The target is a bacterial hemerythrin.

Target sequence: MAYIDWNESYSVGVKTMDDQHKKLIGMINQLHDAMKEGKGSSEIGSVLSGLSDYTKYHFTAEEKLLKENNYPMLLIQENRHKEFITKLDEFQKDVSSKNLAISLKVRDFLRDWLINHISGEDKKYMKYLNDKGIN

Starting binder sequence: DEEALRAFREELKGPSFEDRVEGASLYLARLRREGFISAGEYREVKAYVKSPDVSAALLFVQQQPTERAKERMFRRVLREVRRERRRRQ

Computed backbone of the complex, before any changes:
């Protein structure tokens, strides 16, 4: 049983976005597993760095898709994405300082933010994109 | 134009009213930050962004295909805001 299991209710009705969301979930699970296995701060920082890089790639791809299709709420998406990236950058600095207590709070924040974002903001674009034939 | 705006309002039925106001507010702030509108124009329109008509119209400005069309449509929004302000006086 993974820390986060994919749930079909997380689908946003667009295969490429669902696949990327599944990959993000997998990377959070990797972070959790590293902590559960007692990995050092260097290994946890490496997993977090990879997660950060993929998050930025995913947000760029998602924003591009929404922009190309004139999604009216794009700026809300961009704003939420910028806020999260800022928080991720802060977390990477904290892990580099070897504060392990922060690492558990980071994992929980990432889980909660991602699932709420997918189920909330991302879900809102499903009907709009599907009505334009994008699925 | 009026038909296009009405059709656009129908597409917006999914997002909440709060989403529409937030989206419109963010767009208006971007217009100000990027120098497309003056501080005065920003304040005039911002005061009415919670109006369903104003928020929808701002989102419609965002949807226009060219910067020239966006400017023309924004000027319409500004005129409507100024007319509404006079009505409330």
């Amino acid at each position: 049983m993974a820390y986060i299991d994919w749930n079909e209710s997380y689908s946003v009705g667009v295969k490429t976005m669902d696949d990327q969301h599944k990959k993000l979930i997998g990377m959070i699970n990797q972070l959790h597993d590293a902590m559960k296995e007692g990995k050092g701060s260097s290994e946890i920082g490496s997993v977090l760095s990879g997660l950060s890089d993929y998050t930025k790639y995913h947000f760029t791809a998602e924003e591009k898709l929404l922009k190309e299709n004139n999604y009216p709420m794009l700026l809300i998406q961009e704003n939420r994405h910028k806020e999260f990236i800022t928080k991720l950058d802060e977390f990477q600095k904290d892990v580099s300082s070897k504060n392990l207590a922060i690492s558990l709070k980071v994992r929980d924040f990432l889980r909660d933010w991602l699932i709420n974002h997918i189920s909330g903001e991302d879900k809102k674009y499903m009907k709009y994109l599907n009505d334009k034939g994008i699925n | 134009d009026e038909e296009a705006l009405r059709a656009f309002r129908e597409e917006l039925k999914g997002p909440s009213f709060e989403d529409r106001v937030e989206g419109a507010s963010l767009y208006l702030a971007r217009l100000r930050r990027e120098g497309f509108i003056s501080a005065g124009e920003y304040r005039e329109v911002k005061a009415y962004v919670k109006s369903p008509d104003v928020s929808a119209a701002l989102l419609f400005v965002q949807q226009q295909p060219t910067e020239r069309a966006k400017e023309r449509m924004f000027r319409r929004v500004l005129r409507e805001v100024r007319r509404e302000r006079r009505r409330r006086q």

Every structure here is computed, and so is every verdict on whether binding rises, falls or holds; nothing is measured.

## Design 1: Phe8 and Asp19

We begin with two replacements in the binder, Phe8 to Tyr and Asp19 to Glu. Phe8, in helix 1, rests on the target's Pro72. Asp19, in helix 2, forms a salt bridge with the target's Lys124, close to its like-charged Glu121.

According to the prediction, the pair makes the binder worse at holding the target. No reliable pose emerges, and we cannot separate the added hydroxyl from the longer acid. The starting binder remains the template, the best design so far.

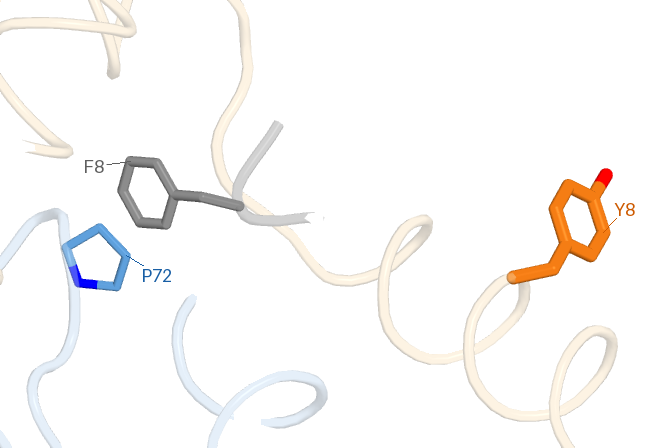
Phe8 to Tyr by the target's Pro72, overlaid on the earlier pose, with the old side chain gray, the new one orange and target residues blue. In every panel, a dashed line is a polar contact in that particular model; the text goes by what most predictions agree on, which may be fewer bonds.

## Design 2: Phe8 and Arg30

Now take Phe8 to Met, with Arg30 to Tyr. Phe8 lies against the target's Pro72, while Arg30, in helix 2, only grazes its Leu75.

The computed verdict: essentially no change in binding. Neither new residue keeps a steady hold on the target, so the Phe8 contact may be dispensable, unless the two changes offset each other. We keep the template.

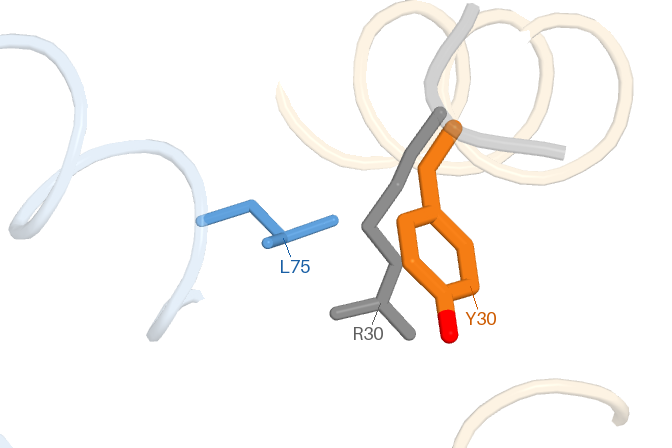
Arg30 to Tyr beside the target's Leu75.

## Design 3: Glu11

Next is Glu11 to Ile, in helix 1, where the glutamate just brushes the target's Tyr128.

With Ile11 in place, predicted binding is much stronger than for the template. The isoleucine settles against Tyr128. A branched hydrocarbon probably suits that aromatic ring better than a carboxylate, which prefers to stay in water. This design becomes the template.

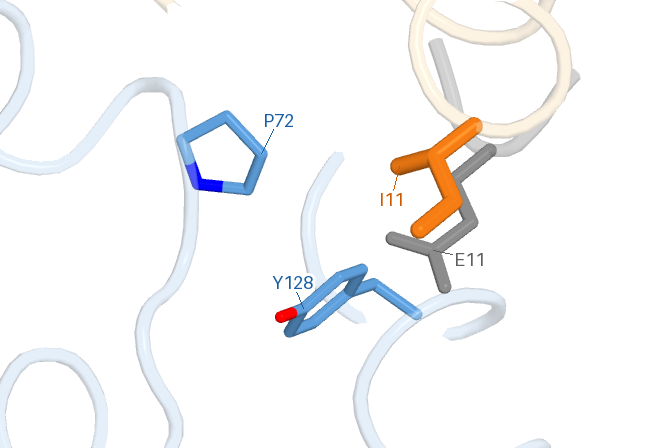
Glu11 to Ile with the target's Pro72 and Tyr128.

## Design 4: Leu26

Consider Leu26 to Gln. This helix 2 leucine sits against the target's Leu75, Ile76 and Asn79.

Against the target, the replacement makes for a far worse binder in the model, with no dependable pose. The likely trouble is a polar amide giving up water to face two greasy side chains that offer it no hydrogen bonds. Leu26 stays.

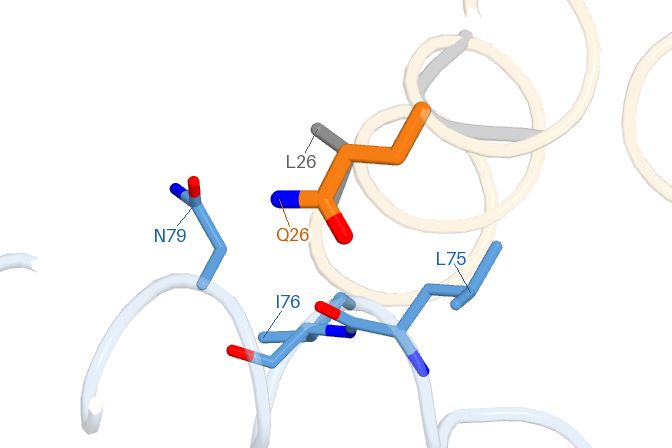
Leu26 to Gln, overlaid on the earlier pose, with the target's Leu75, Ile76 and Asn79.

## Design 5: Leu59

In helix 4 we have Leu59 to Met. The leucine touches the target's Met73.

The change seems to hurt predicted binding badly, and the binder cannot be placed with confidence. Both residues are hydrophobic, so perhaps leucine's branched shape matters, for the contact or for the binder's own fold. We retain Leu59.

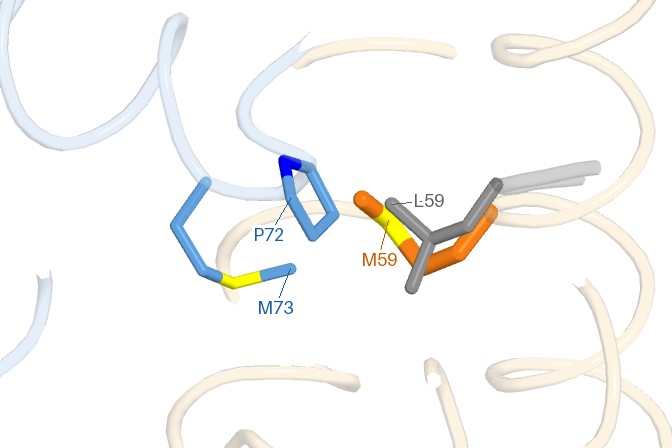
Leu59 to Met near the target's Pro72 and Met73.

## Design 6: Arg30 and Gln62

Here Arg30 to Tyr comes with Gln62 to Glu. Arg30 skims the target's Leu75, and Gln62, in helix 4, hydrogen-bonds to the backbone of its Pro72.

According to the prediction, these replacements make the binder much worse at holding the target, and its pose is uncertain. Tyr30 was tolerated in design 2, in different company, so suspicion falls on Glu62, which cannot donate a hydrogen bond to a backbone carbonyl. Neither is kept.

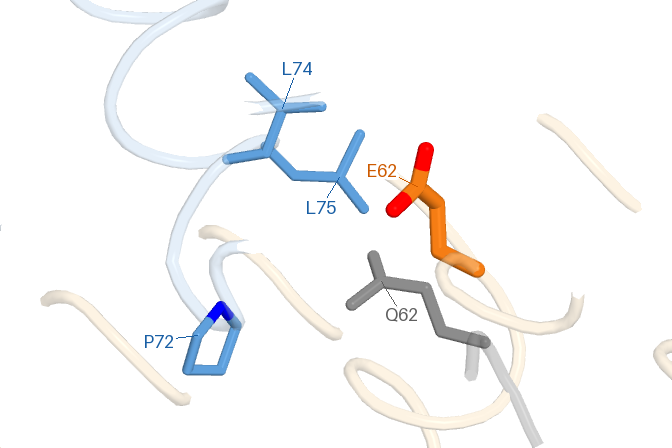
Gln62 to Glu with the target's Pro72, Leu74 and Leu75.

## Design 7: Gln62

Now Gln62 to Arg, alone, again changing the residue that bonds to the backbone of the target's Pro72.

The modelled result: a far worse binder, without a trustworthy pose. Arginine can donate hydrogen bonds, so that ability is not enough. Its length or charge may sit poorly among the target's nearby proline and leucines. The template stands.

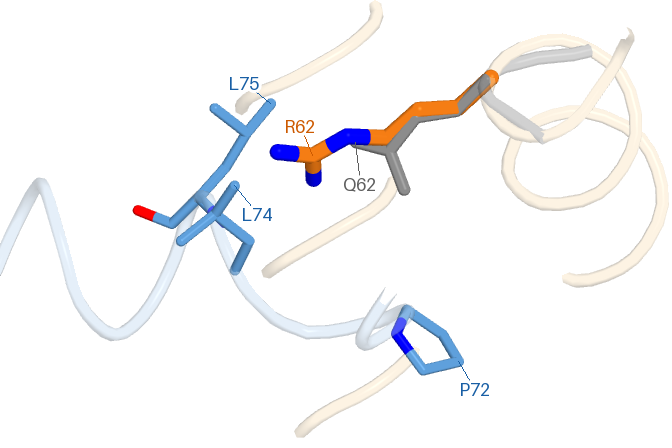
Gln62 to Arg, overlaid on the earlier pose, with the target's Pro72, Leu74 and Leu75.

## Design 8: Arg30

Arg30 to Met replaces the arginine that makes glancing contact with the target's Leu75.

With Met30 in place, binding is expected to be weaker than for the template. The methionine finds no lasting partner, and the binder's Ile11 loses the target's Tyr128. The contacts do not explain that distant effect. Arg30 stays.

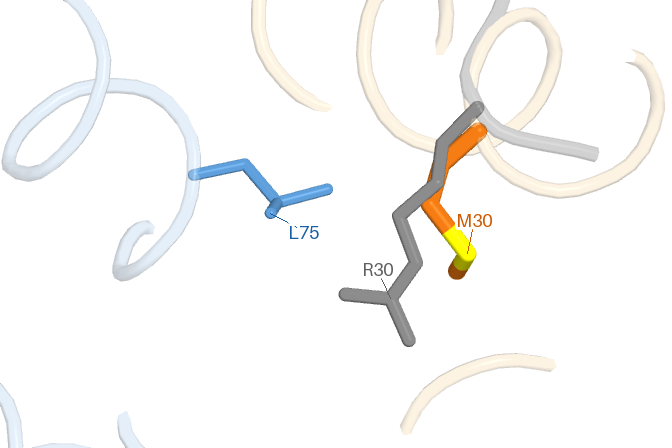
Arg30 to Met beside the target's Leu75.

## Design 9: Lys13 and Gly23

This design pairs Lys13 to Arg with Gly23 to Ala. Lys13, in helix 1, has no regular contact with the target; Gly23, in helix 2, lies just within reach of its Ile76.

Against the target, the pair makes for a worse binder, as computed. Arg13 remains unengaged, while Ala23 meets the target's Met73 and Ile76. But the binder's Phe8, Ile11 and Leu59 lose their contacts. The extra methyl may wedge the surfaces apart, though it is not tested alone. We drop both.

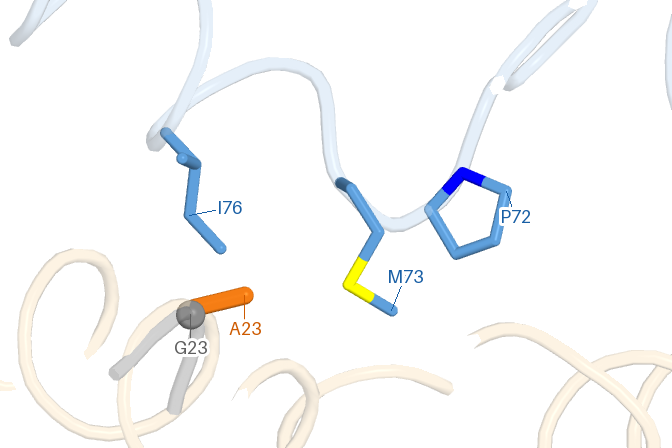
Gly23 to Ala with the target's Pro72, Met73 and Ile76.

## Design 10: Glu22

We turn to Glu22 to Val. This helix 2 glutamate leans on the target's Ile76 and forms a salt bridge with its Arg80.

In the model, the change seems to hurt. Valine still touches Ile76, and the binder's Gln63 gains a hydrogen bond to the target's Asn70, but the salt bridge is gone. That loss probably outweighs the gain, so Glu22 stays.

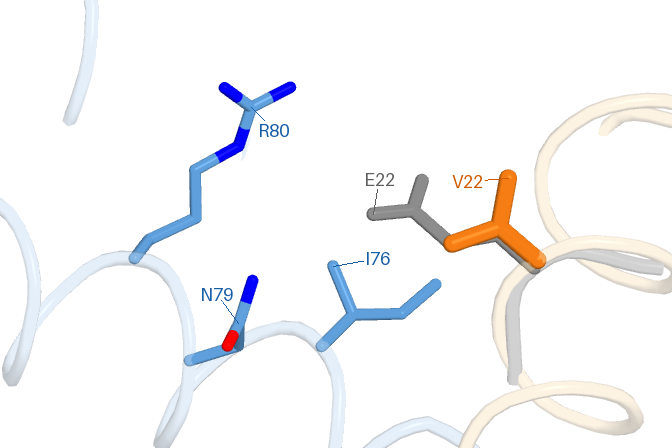
Glu22 to Val with the target's Ile76, Asn79 and Arg80.

## Design 11: Glu22 and Gln63

Next come Glu22 to Trp and Gln63 to Arg. Glu22 engages the target's Ile76 and Arg80; Gln63, in helix 4, hydrogen-bonds to the backbone of its Asn70.

According to the prediction, the binder becomes far worse at holding the target, with no convincing pose. Tryptophan cannot form the salt bridge, and arginine may upset the backbone bond; either could be responsible. The template is unchanged.

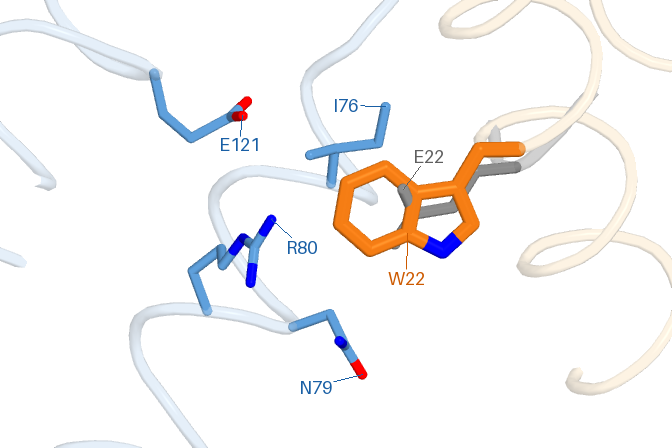
Glu22 to Trp with the target's Ile76, Asn79, Arg80 and Glu121.

## Design 12: Gly23 and Arg30

Take Gly23 to Ile with Arg30 to Leu. The old residues lightly touch the target's Ile76 and Leu75, respectively.

The prediction for this pair: a much worse binder, with no settled pose. Crowding at position 23 would fit the alanine result, but Met30 also lowered predicted binding, so Leu30 may share the blame. Neither goes forward.

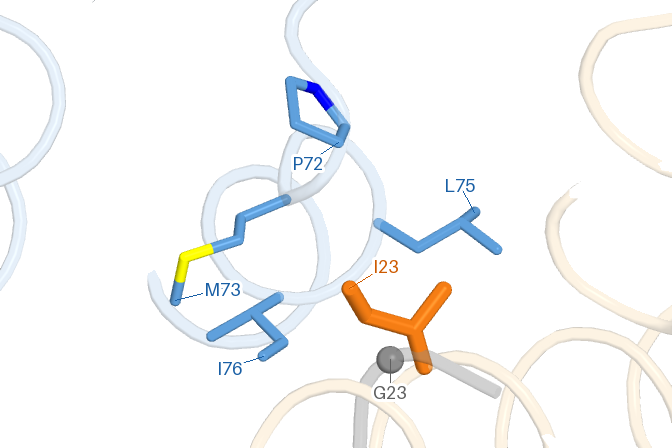
Gly23 to Ile with the target's Pro72, Met73, Leu75 and Ile76.

## Design 13: Glu22

Glu22 to Asp shortens by one carbon the side chain that contacts the target's Ile76 and Arg80.

With Asp22 in place, computed binding is far weaker than for the template, and no reliable pose is found. Charge alone is apparently insufficient. Aspartate may both fall short of Arg80 and cover Ile76 poorly, whereas valine at least kept the hydrophobic contact. We keep glutamate.

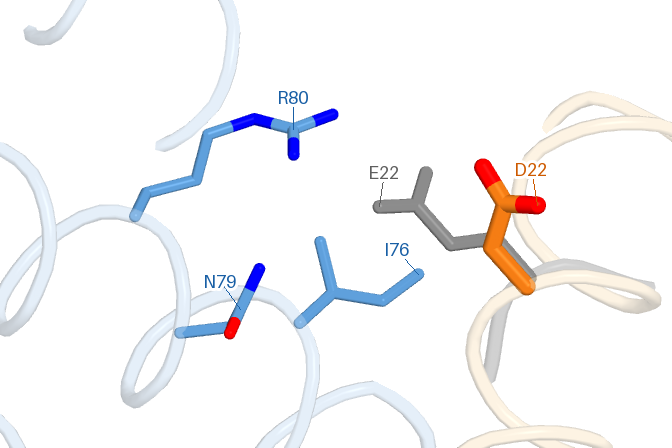
Glu22 to Asp with the target's Ile76, Asn79 and Arg80.

## Design 14: Pro15 and Ala29

Here we have Pro15 to Phe and Ala29 to Glu. Pro15, in the loop between helices 1 and 2, rests on the target's Met73. Ala29, in helix 2, makes no consistent contact.

Against the target, these replacements make for a far better binder in the prediction. Phe15 nestles among the target's Tyr71, Pro72, Met73 and Tyr128, while Glu29 stays unengaged. The binder's Arg20 now meets Met73, and its Leu59 lets go. A broad ring filling a hydrophobic patch is the likely explanation, though this design alone cannot assign credit. Both replacements enter the template.

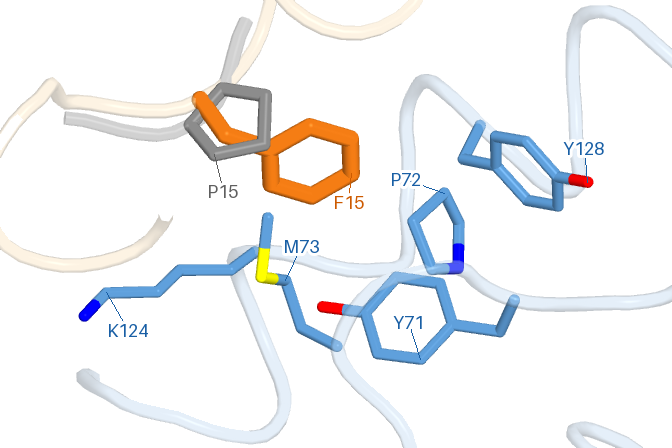
Pro15 to Phe with the target's Tyr71, Pro72, Met73, Lys124 and Tyr128.

## Design 15: Leu12

Now Leu12 to Phe, in helix 1, where the leucine only brushes the target's Pro72 and Met73.

The change seems to weaken modelled binding. Phe12 finds no steady contact, and the binder's Gln63 no longer rests against the target's Asn70. The ring may nudge the binder out of position, though the contacts leave the cause unclear. Leu12 stays.

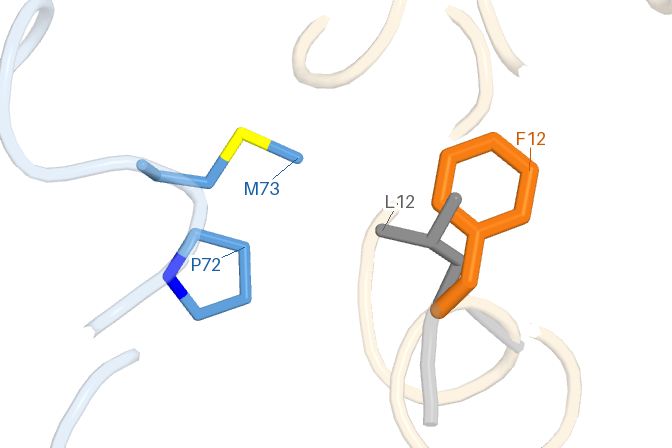
Leu12 to Phe near the target's Pro72 and Met73.

## Design 16: Gln62 and Glu67

This design combines Gln62 to Met with Glu67 to Val. Gln62 bonds to the backbone of the target's Pro72; Glu67, in helix 5, has no stable partner on the target.

According to the prediction, the binder is no better or worse at holding the target. Met62 lies against the target's Pro72 and Leu75, and Val67 remains uninvolved. Hydrophobic contact may make up for the lost hydrogen bond. Since both charged residues fared badly at position 62, a neutral one may be what matters. We keep the template.

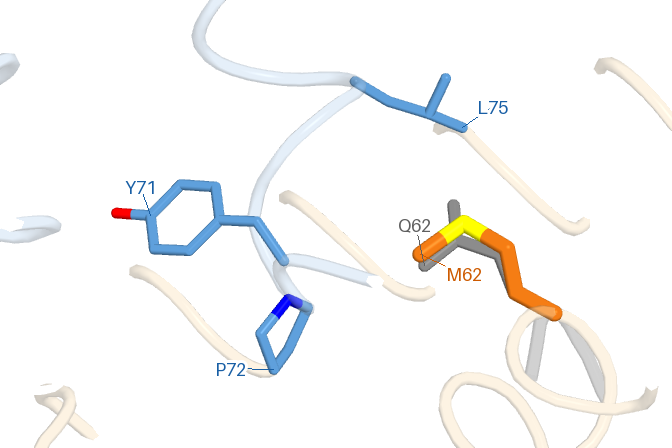
Gln62 to Met with the target's Tyr71, Pro72 and Leu75.

## Design 17: Phe15

Phe15 to Val replaces the ring that spans the target's Tyr71, Pro72, Met73 and Tyr128.

The computed outcome: a far worse binder. Valine reaches only Met73. The binder's Leu59 returns to that methionine, its Arg20 leaves it, and its Gln63 stops resting on the target's Asn70. Since Glu29 is still present, this points to Phe15 as the source of the gain in design 14. Phe15 stays.

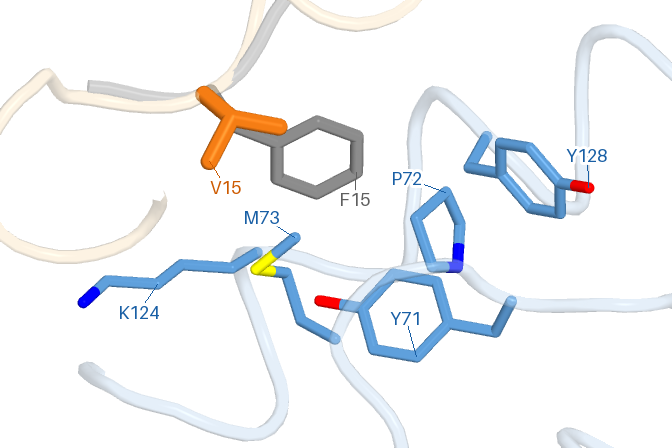
Phe15 to Val with the target's Tyr71, Pro72, Met73, Lys124 and Tyr128.

## Design 18: Phe15 and Glu22

Consider Phe15 to Leu with Glu22 to Lys. Phe15 covers the target's patch around Met73, and Glu22 engages its Ile76 and Arg80.

With these in place, predicted binding is much weaker than for the template. Leu15 touches only Met73, and the surrounding contacts shift as they did with valine. Lys22 still meets Ile76 but trades the salt bridge for a positive charge near Arg80. Both probably contribute, and neither is kept.

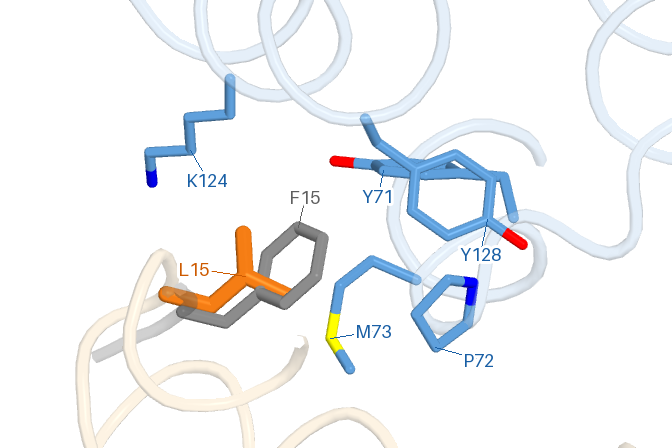
Phe15 to Leu with the target's Tyr71, Pro72, Met73, Lys124 and Tyr128.

## What this target wants

The best overall is design 14, carrying Glu11 to Ile, Pro15 to Phe and Ala29 to Glu. It is predicted to bind far better than the starting binder, with a confidently modelled interface.

Final binder sequence: DEEALRAFREILKGFSFEDRVEGASLYLERLRREGFISAGEYREVKAYVKSPDVSAALLFVQQQPTERAKERMFRRVLREVRRERRRRQ

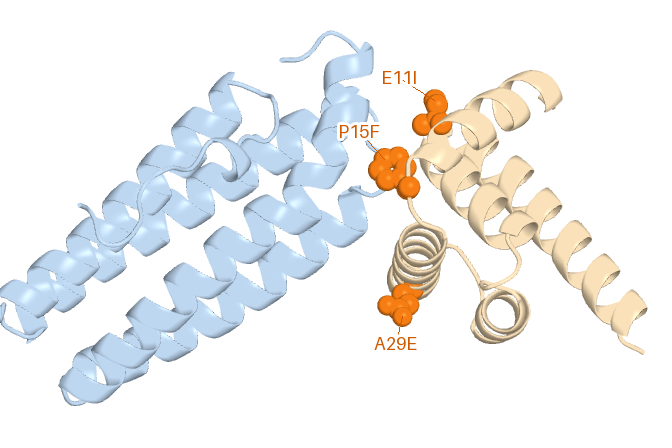
The final complex, with the target pale blue, the binder pale orange and side chains that differ from the start as orange spheres.

The predictions favor covering the target's Tyr71, Pro72, Met73 and Tyr128 with an aromatic ring at binder position 15, joined by isoleucine at 11 against Tyr128. They favor leucine at 26 on the target's Leu75 and Ile76, and glutamate at 22, long enough to lean on Ile76 and pair with Arg80. Binder position 62 appears to want a neutral residue, glutamine or methionine, beside the target's Pro72. The binder's Asp19 and Gln63 hold the target's Lys124 and Asn70, though neither was changed alone.

The predictions argue against smaller aliphatic residues at binder position 15, a polar one at 26, a shortened or missing acid at 22, charge at 62 and, less certainly, any bulk at 23. Nor do they reward hydrophobicity for its own sake: Phe12, Met30 and Met59 each lower predicted binding.